The target is ribosomal protein S18-alanine N-acetyltransferase from Cyanophyceae.

Target sequence: MGYLSCQPPSHNDIAALVALDQRTLGGLWSAEGYGRELDSPNSCLLMLVHSPQGSQTGAANLSTASMASPQLSMTPTPLDSVDPDALFDSSSPEMPTLMGLGCYWAILDEAHITVLAIDPRYQRRGLGQWLLVNLLEDACDRALTRATLEVRPSNSRALALYESFGFDTLGRRRRYYSNGEDALILWQNSLKTAEYRDQLHQRRTLASSRLHRQGWQISNEKKIG

Starting minibinder: MLEKVKGMSPSEIVQFVLEEIKKHPGDEDALFGDMNEIMEYLYNSDPENSLAYWIIRRYFRRR

In silico complex, binder last:
Amino acid sequence: MGYLSCQPPSHNDIAALVALDQRTLGGLWSAEGYGRELDSPNSCLLMLVHSPQGSQTGAANLSTASMASPQLSMTPTPLDSVDPDALFDSSSPEMPTLMGLGCYWAILDEAHITVLAIDPRYQRRGLGQWLLVNLLEDACDRALTRATLEVRPSNSRALALYESFGFDTLGRRRRYYSNGEDALILWQNSLKTAEYRDQLHQRRTLASSRLHRQGWQISNEKKIG
Amino acid sequence: MLEKVKGMSPSEIVQFVLEEIKKHPGDEDALFGDMNEIMEYLYNSDPENSLAYWIIRRYFRRR
């Protein structure tokens, strides 16, 4: 169990963003590219981070009253039982983990969603919906009129996600991707309507409830700086 | 002109090009030719810039 946060990255996060990009998108953006997006007022760049809960919260239940009984507050790390063939280089099992990233560009009155990626280990848990809600709420807060994106027709999970957020197909660009696959162009035209804002609030509540039932705690957005 | 945009983010380049187009209504074909170096730069550079190229191209298709 731990905390999920959805927050802007800092420059210290760029290496992790690039590594996730390589695992999920095949190396779409470079470190320099992410650095420029962090500094650009036209970009909204968000990351999903899992921060493990501190070990102190569980150990206190064993009556560490006014007498100091600290031995129960420090559990052995699971590294003592790690399979040597699967040995992980991390010396701490409680390190924060980057689980996803998302980005849009504010161009004219449109939010062009450029990246929405969830680490394969955490897919199918509602994190994509959570990230998309945060991107679209930011776009609404900027008073943008619509959101647009490109997606592969073969990516049925992404298509289903965007359709559930009210995106419709605007068009198609033939042989857009390097493998010769077309791109579908999707759009959501209603970002300024009160009805859509209410739908986003409802989706945030549903996504939060789903994540809580899985044992995640959702922290309020942390502003760094 | 090309050197001016090499330090910009992809989104800043798109905004720059679209603002230049708006400054010169009726001259879009000539202006687009003058911007050709920027478009080649976006097309021939890293993958992160290719989306900027495509967005600009989509805007011009409406001409």

Nothing here has been assayed: every structure and every effect on binding is a model's prediction.

## Variant 1: L18→R

L18 sits in the binder's second helix. The starting design cannot be placed reliably on the target, so this leucine has no known contacts. In this model, L18→R appears to leave the binder worse at binding. The variant cannot be placed either, so no contact explains the loss.

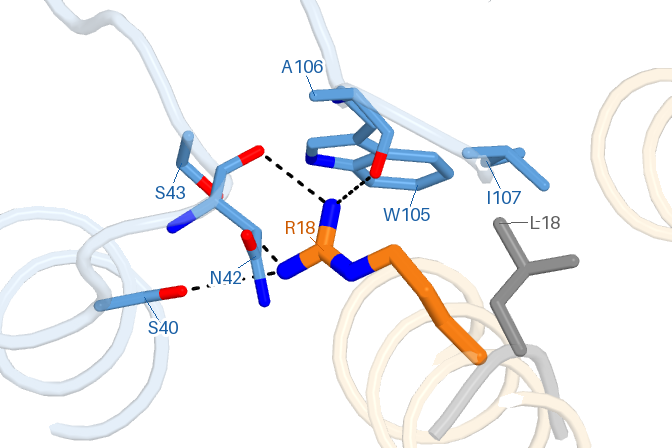
L18→R near target N42, W105 and I107, with the old binder laid onto the new pose (old side chain gray, new orange, target residues blue). Here and below, any dashes link polar atoms that lie close in one sampled model; some don't hold up in repeat predictions, and the text doesn't count them.

## Variant 2: E48→W

E48, in the binder's fourth helix, likewise has no known partners. The predicted interface with E48→W is about as good as that of the starting design. The tryptophan lies against target L28, W29, W105, T114 and V115. This largely nonpolar patch suits an indole ring, yet covering it brings no clear gain, and the mutation is dropped.

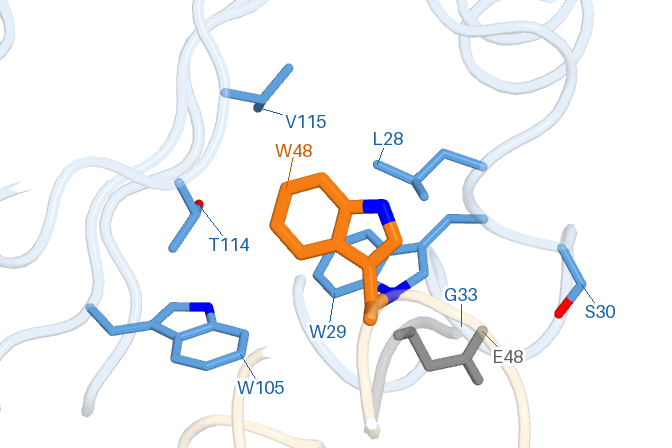
E48→W with target L28, W29, W105, T114 and V115.

## Variant 3: W54→Y

W54 is another fourth-helix residue without established contacts. With W54→Y, the computed association is on par with that of the starting design. The tyrosine rests against target Y176, but exchanging one aromatic ring for another seems to add little, and W54 stays.

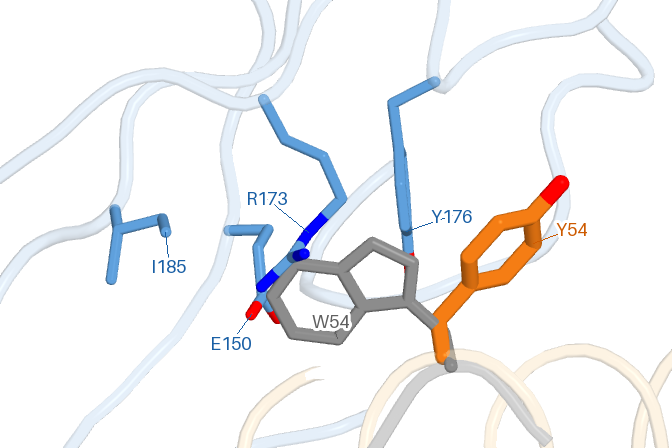
W54→Y with target E150, R173 and Y176.

## Variant 4: R61→V

R61 lies near the end of the fourth helix, its contacts unknown. For R61→V, predicted binding holds steady. The binder still has no dependable position on the target, so we learn little about this site and the mutation is set aside.

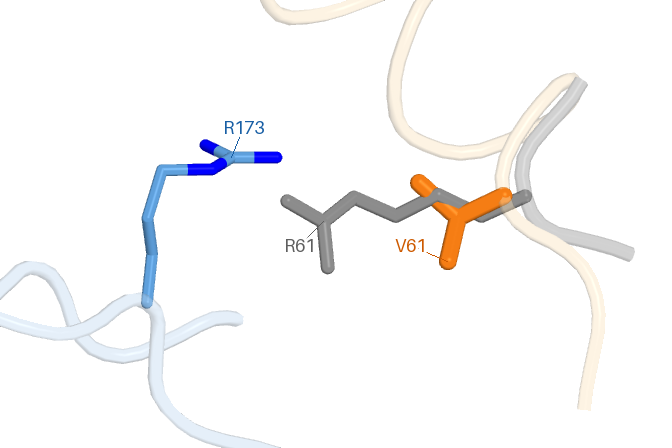
R61→V with target R173.

## Variant 5: P10→V and I55→V

P10 is at the start of the second helix and I55 is in the fourth; neither has known partners. Under P10→V and I55→V, modelled binding is impaired. The pose remains uncertain, and the loss cannot be assigned to either valine.

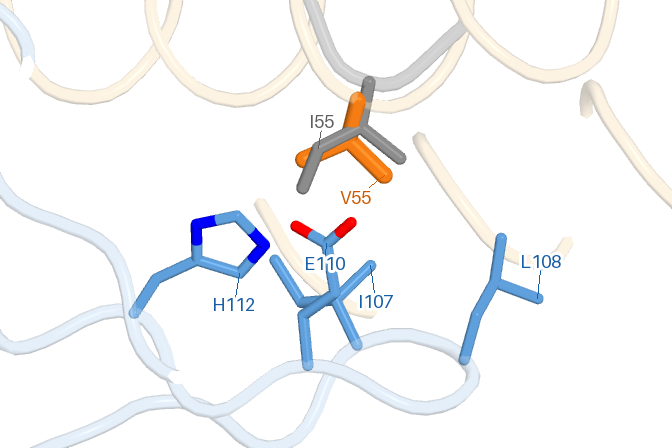
I55→V near target I107, L108, E110 and H112, with the old binder laid onto the new pose.

## Variant 6: P47→L

P47 opens the fourth helix and has no defined contacts. The model's verdict on P47→L is reduced binding. Proline often suits the first turn of a helix, so the cost may lie in the binder's own shape, though no reliable complex is available to check.

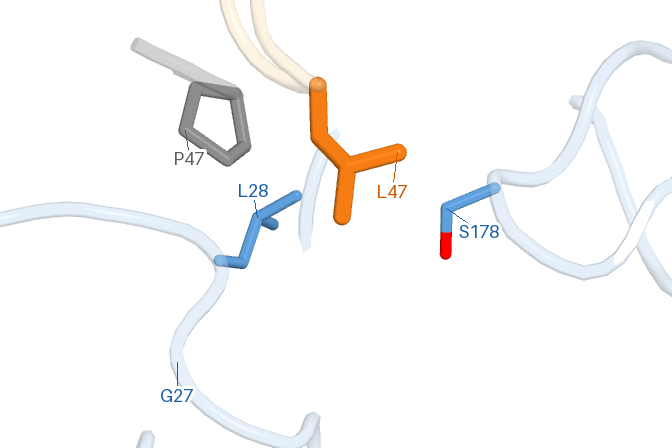
P47→L with target G27 and L28.

## Variant 7: L18→I and R58→Y

L18 and the fourth-helix residue R58 both lack known partners. In this model, L18→I with R58→Y appears to weaken binding. Again no trustworthy pose emerges to show why, and the starting design remains the best so far.

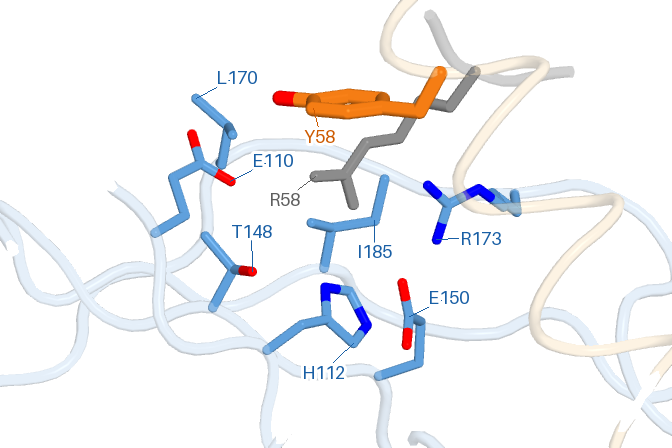
R58→Y with target T148, E150, R173 and I185.

## Variant 8: W54→R

We return to W54, still without defined contacts. The predicted interface with W54→R is far better than that of the starting design. R54 forms a salt bridge with target E150, and both hydrogen-bonds to and packs against target Y176.

Tyrosine at this position also reached Y176, without benefit. The difference is probably arginine's charged, hydrogen-bonding tip, which suits a site offering a carboxylate beside an aromatic residue. This variant becomes the best design so far.

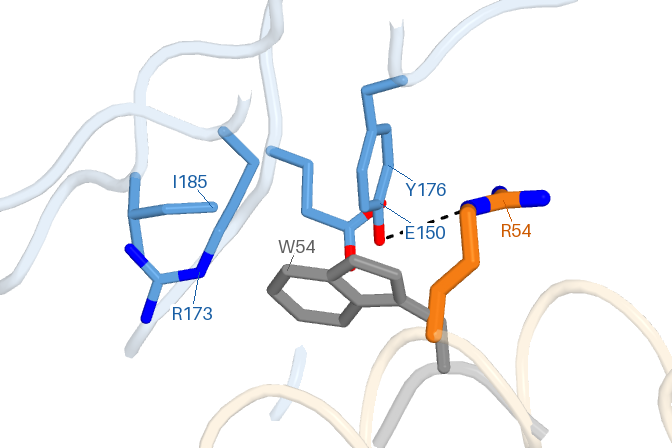
W54→R with target E150, R173, Y176 and I185.

## Variant 9: P10→Y

In the best design so far, P10 packs against target R36 and W105. With P10→Y, the computed association is less favorable. The tyrosine keeps W105 but loses R36. Binder E48 also leaves target W29, while binder N49 meets target L28. The bulky ring may nudge the binder out of position, and proline is retained.

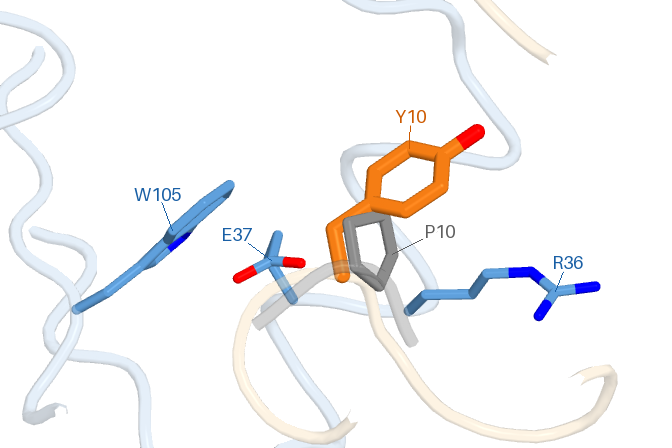
P10→Y with target R36, E37 and W105.

## Variant 10: V14→A and Q15→D

In the second helix, V14 packs on target I107, and Q15 hydrogen-bonds to the backbone of target L108. For V14→A with Q15→D, predicted binding is far lower, and the binder no longer finds a reliable pose.

Alanine offers I107 less nonpolar surface, while aspartate is shorter than glutamine and lacks its amide hydrogen-bond donor. Either could be responsible, and both are discarded.

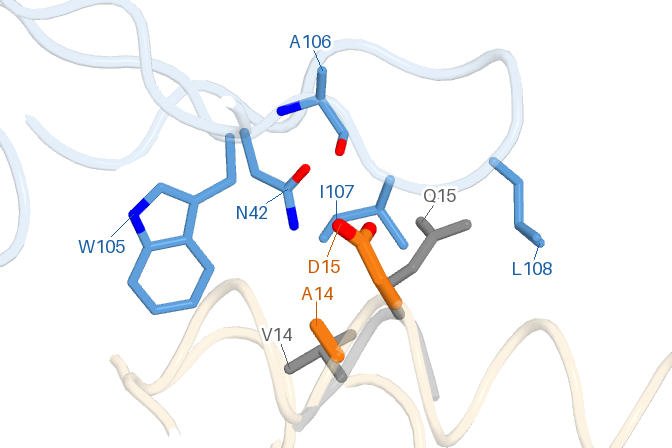
V14→A and Q15→D near target W105, I107 and L108, with the variant laid onto the earlier design's pose.

## Variant 11: L18→A and S50→K

L18 now packs on target I107 and L108, while S50, in the fourth helix, makes no lasting contact. Under L18→A and S50→K, modelled binding is improved. A18 touches only L108, and K50 has no regular partner. Elsewhere, binder Y59 gains packing on target I107, and binder R58 on target T148.

A smaller residue at 18 may let the fourth helix settle more closely. That fits the poorer results of variants carrying arginine or isoleucine there, although K50 may also contribute. Both mutations are carried forward.

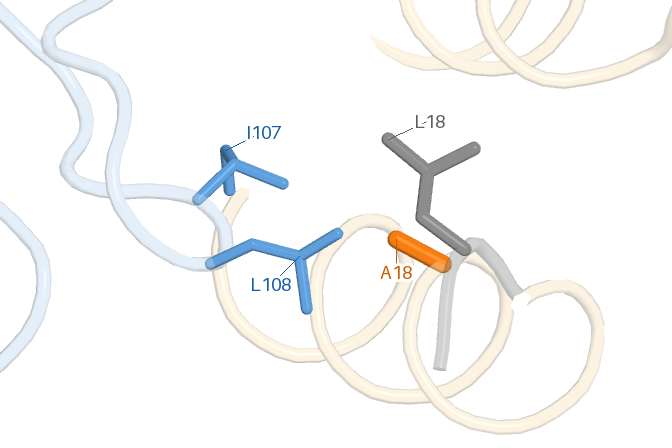
L18→A with target I107 and L108.

## Variant 12: D46→S

D46, in the loop before the fourth helix, forms a salt bridge with target R36. The model's verdict on D46→S is essentially unchanged binding. Serine makes no stable contact, and binder E48 also loses its salt bridge to R36. However, the backbones of binder K6 and M8 now hydrogen-bond to R36, and binder S9 bonds to target E37. These bonds may compensate for the lost charge pairs. The mutation is not kept.

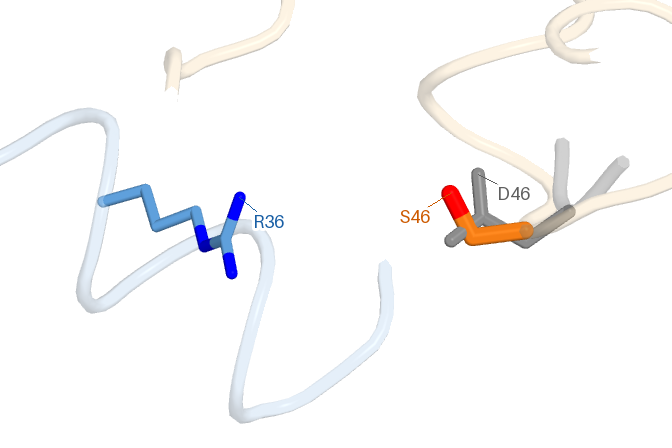
D46→S with target R36.

## Variant 13: E12→W and R58→Y

E12, in the second helix, only grazes target S40, P41 and N42. R58 forms a salt bridge with target E150, hydrogen-bonds to T148, and packs on T148, I185 and the similarly charged R173. In this model, E12→W with R58→Y appears to leave the binder worse at binding.

W12 packs on P41 and N42, and binder P10 and S11 gain contacts with target E37. But Y58 retains only I185, and binder Y59 loses its packing on target H112. Losing arginine's polar contacts is the likeliest cause, though R58→Y has not been tested alone. Neither mutation is kept.

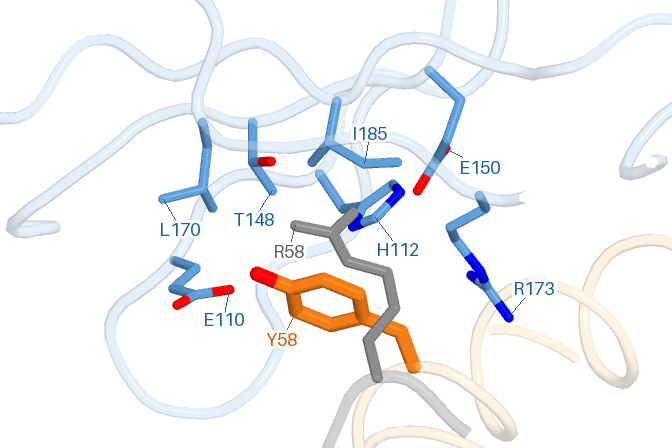
R58→Y with target H112, T148, E150, R173 and I185.

## Variant 14: S9→A and R57→L

S9, in the loop before the second helix, packs on target R36. R57, in the fourth helix, just brushes target R173. The predicted interface with S9→A and R57→L is better than that of the best design so far.

A9 packs on both R36 and E37. Binder P10 also reaches E37, and binder S11 hydrogen-bonds to it through both backbone and side chain, while binder E48 loses its salt bridge with R36. L57 remains at the edge of R173.

Closer seating on E37 may help, although similar contacts did not rescue variant 13. Removing a positive charge near R173 may help too. The effects cannot be separated, and both mutations are carried forward.

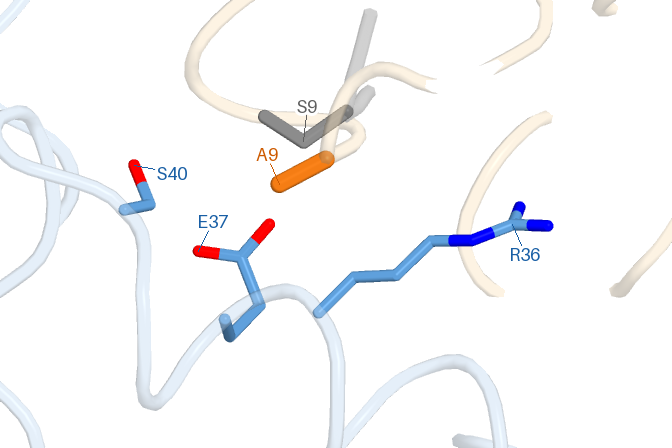
S9→A with target R36, E37 and S40.

## Variant 15: P10→E and L51→R

P10 now packs on target E37 and W105, and L51, in the fourth helix, on target W105 and T114. With P10→E and L51→R, the computed association is on par with the best design so far.

E10 keeps W105 and hydrogen-bonds to target W29 and, through its backbone, to E37, but brings its negative charge close to E37's. R51 trades W105 for L28, keeps T114 and bonds to its backbone. Binder R54 and Y59 gain bonds to the target's backbone, while binder E48 loses its hold on W29 and S30. Gains and losses seem to cancel, and the pair is dropped.

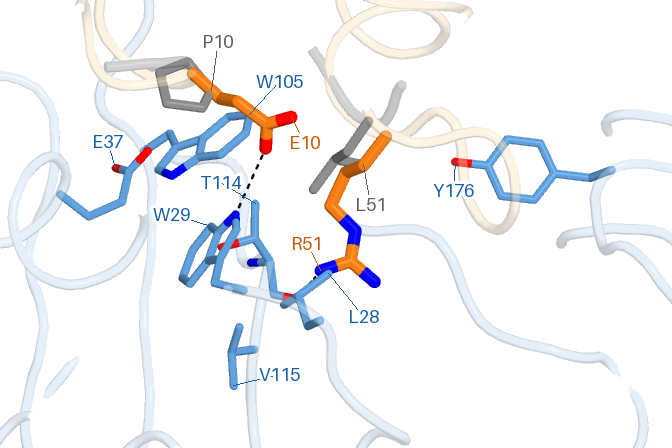
P10→E and L51→R with target L28, W29, E37, W105 and T114.

## Variant 16: Q15→E and A52→E

Q15 packs on target N42 and I107 and hydrogen-bonds to the L108 backbone. A52, in the fourth helix, packs on target W105. For Q15→E with A52→E, predicted binding is much lower.

E15 keeps N42 and the backbone bond, packing on L108 instead of I107, and E52 still touches W105. Binder R62 approaches the like-charged target R146, and binder E48 loses W29 and S30, a loss that variant 15 tolerated.

The likely problem is the cost of removing water from carboxylates placed against nonpolar side chains. Both variants with an acid at 15 fare much worse, but each carries a second mutation. Q15 and A52 stay.

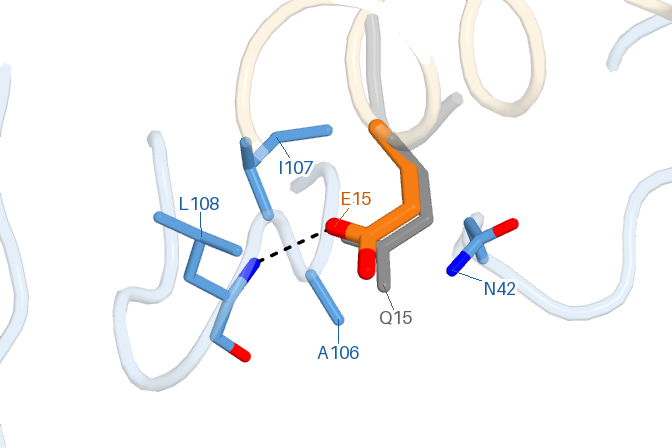
Q15→E with target N42, I107 and L108.

## Variant 17: E12→Q

E12 rests against target S40 and P41. Under E12→Q, modelled binding is preserved. Glutamine touches only S40, suggesting that neither the charge nor the P41 contact matters much. The mutation is not adopted.

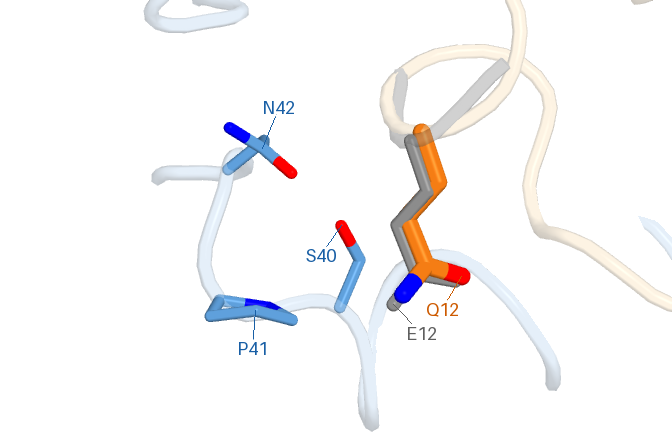
E12→Q with target S40, P41 and N42.

## What the predictions favor

The best design overall is variant 14, carrying S9→A, L18→A, S50→K, W54→R and R57→L. It has a confidently modelled interface and is predicted to bind far better than the start.

Final sequence: MLEKVKGMAPSEIVQFVAEEIKKHPGDEDALFGDMNEIMEYLYNSDPENKLAYRIILRYFRRR

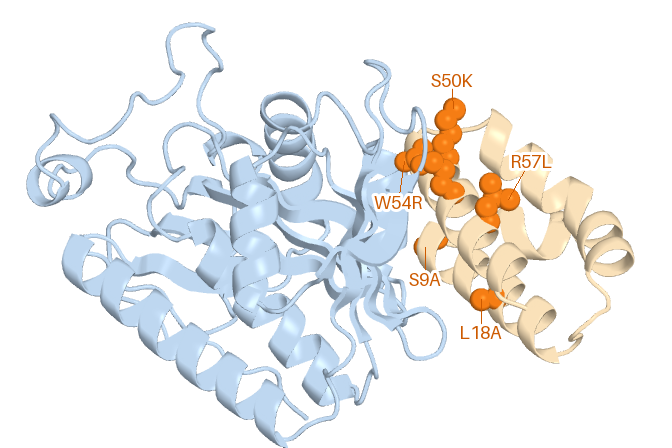
The final complex, with the target pale blue, the binder pale orange and side chains that differ from the start as orange spheres.

The predictions most clearly favor arginine at binder position 54, against target Y176, and support keeping it at 58, by T148 and E150. In the final model, R58 is the one that pairs with E150. Nearby, binder R62 pairs with target E110, and binder Y59 hydrogen-bonds to E110 and H112, though neither residue was varied.

Around target W105, I107 and L108, the favored design uses uncharged side chains: P10, V14, L51, A52 and I55 on W105, Q15 reaching the L108 backbone, and a small residue at 18. At the edge, binder A9 and S11 meet target E37, and E48 holds W29 and S30. Charge appears optional at 12 and 46.

The predictions argue against tyrosine at 10 and, less firmly because these changes came in pairs, against tyrosine at 58 and acids at 15 or 52.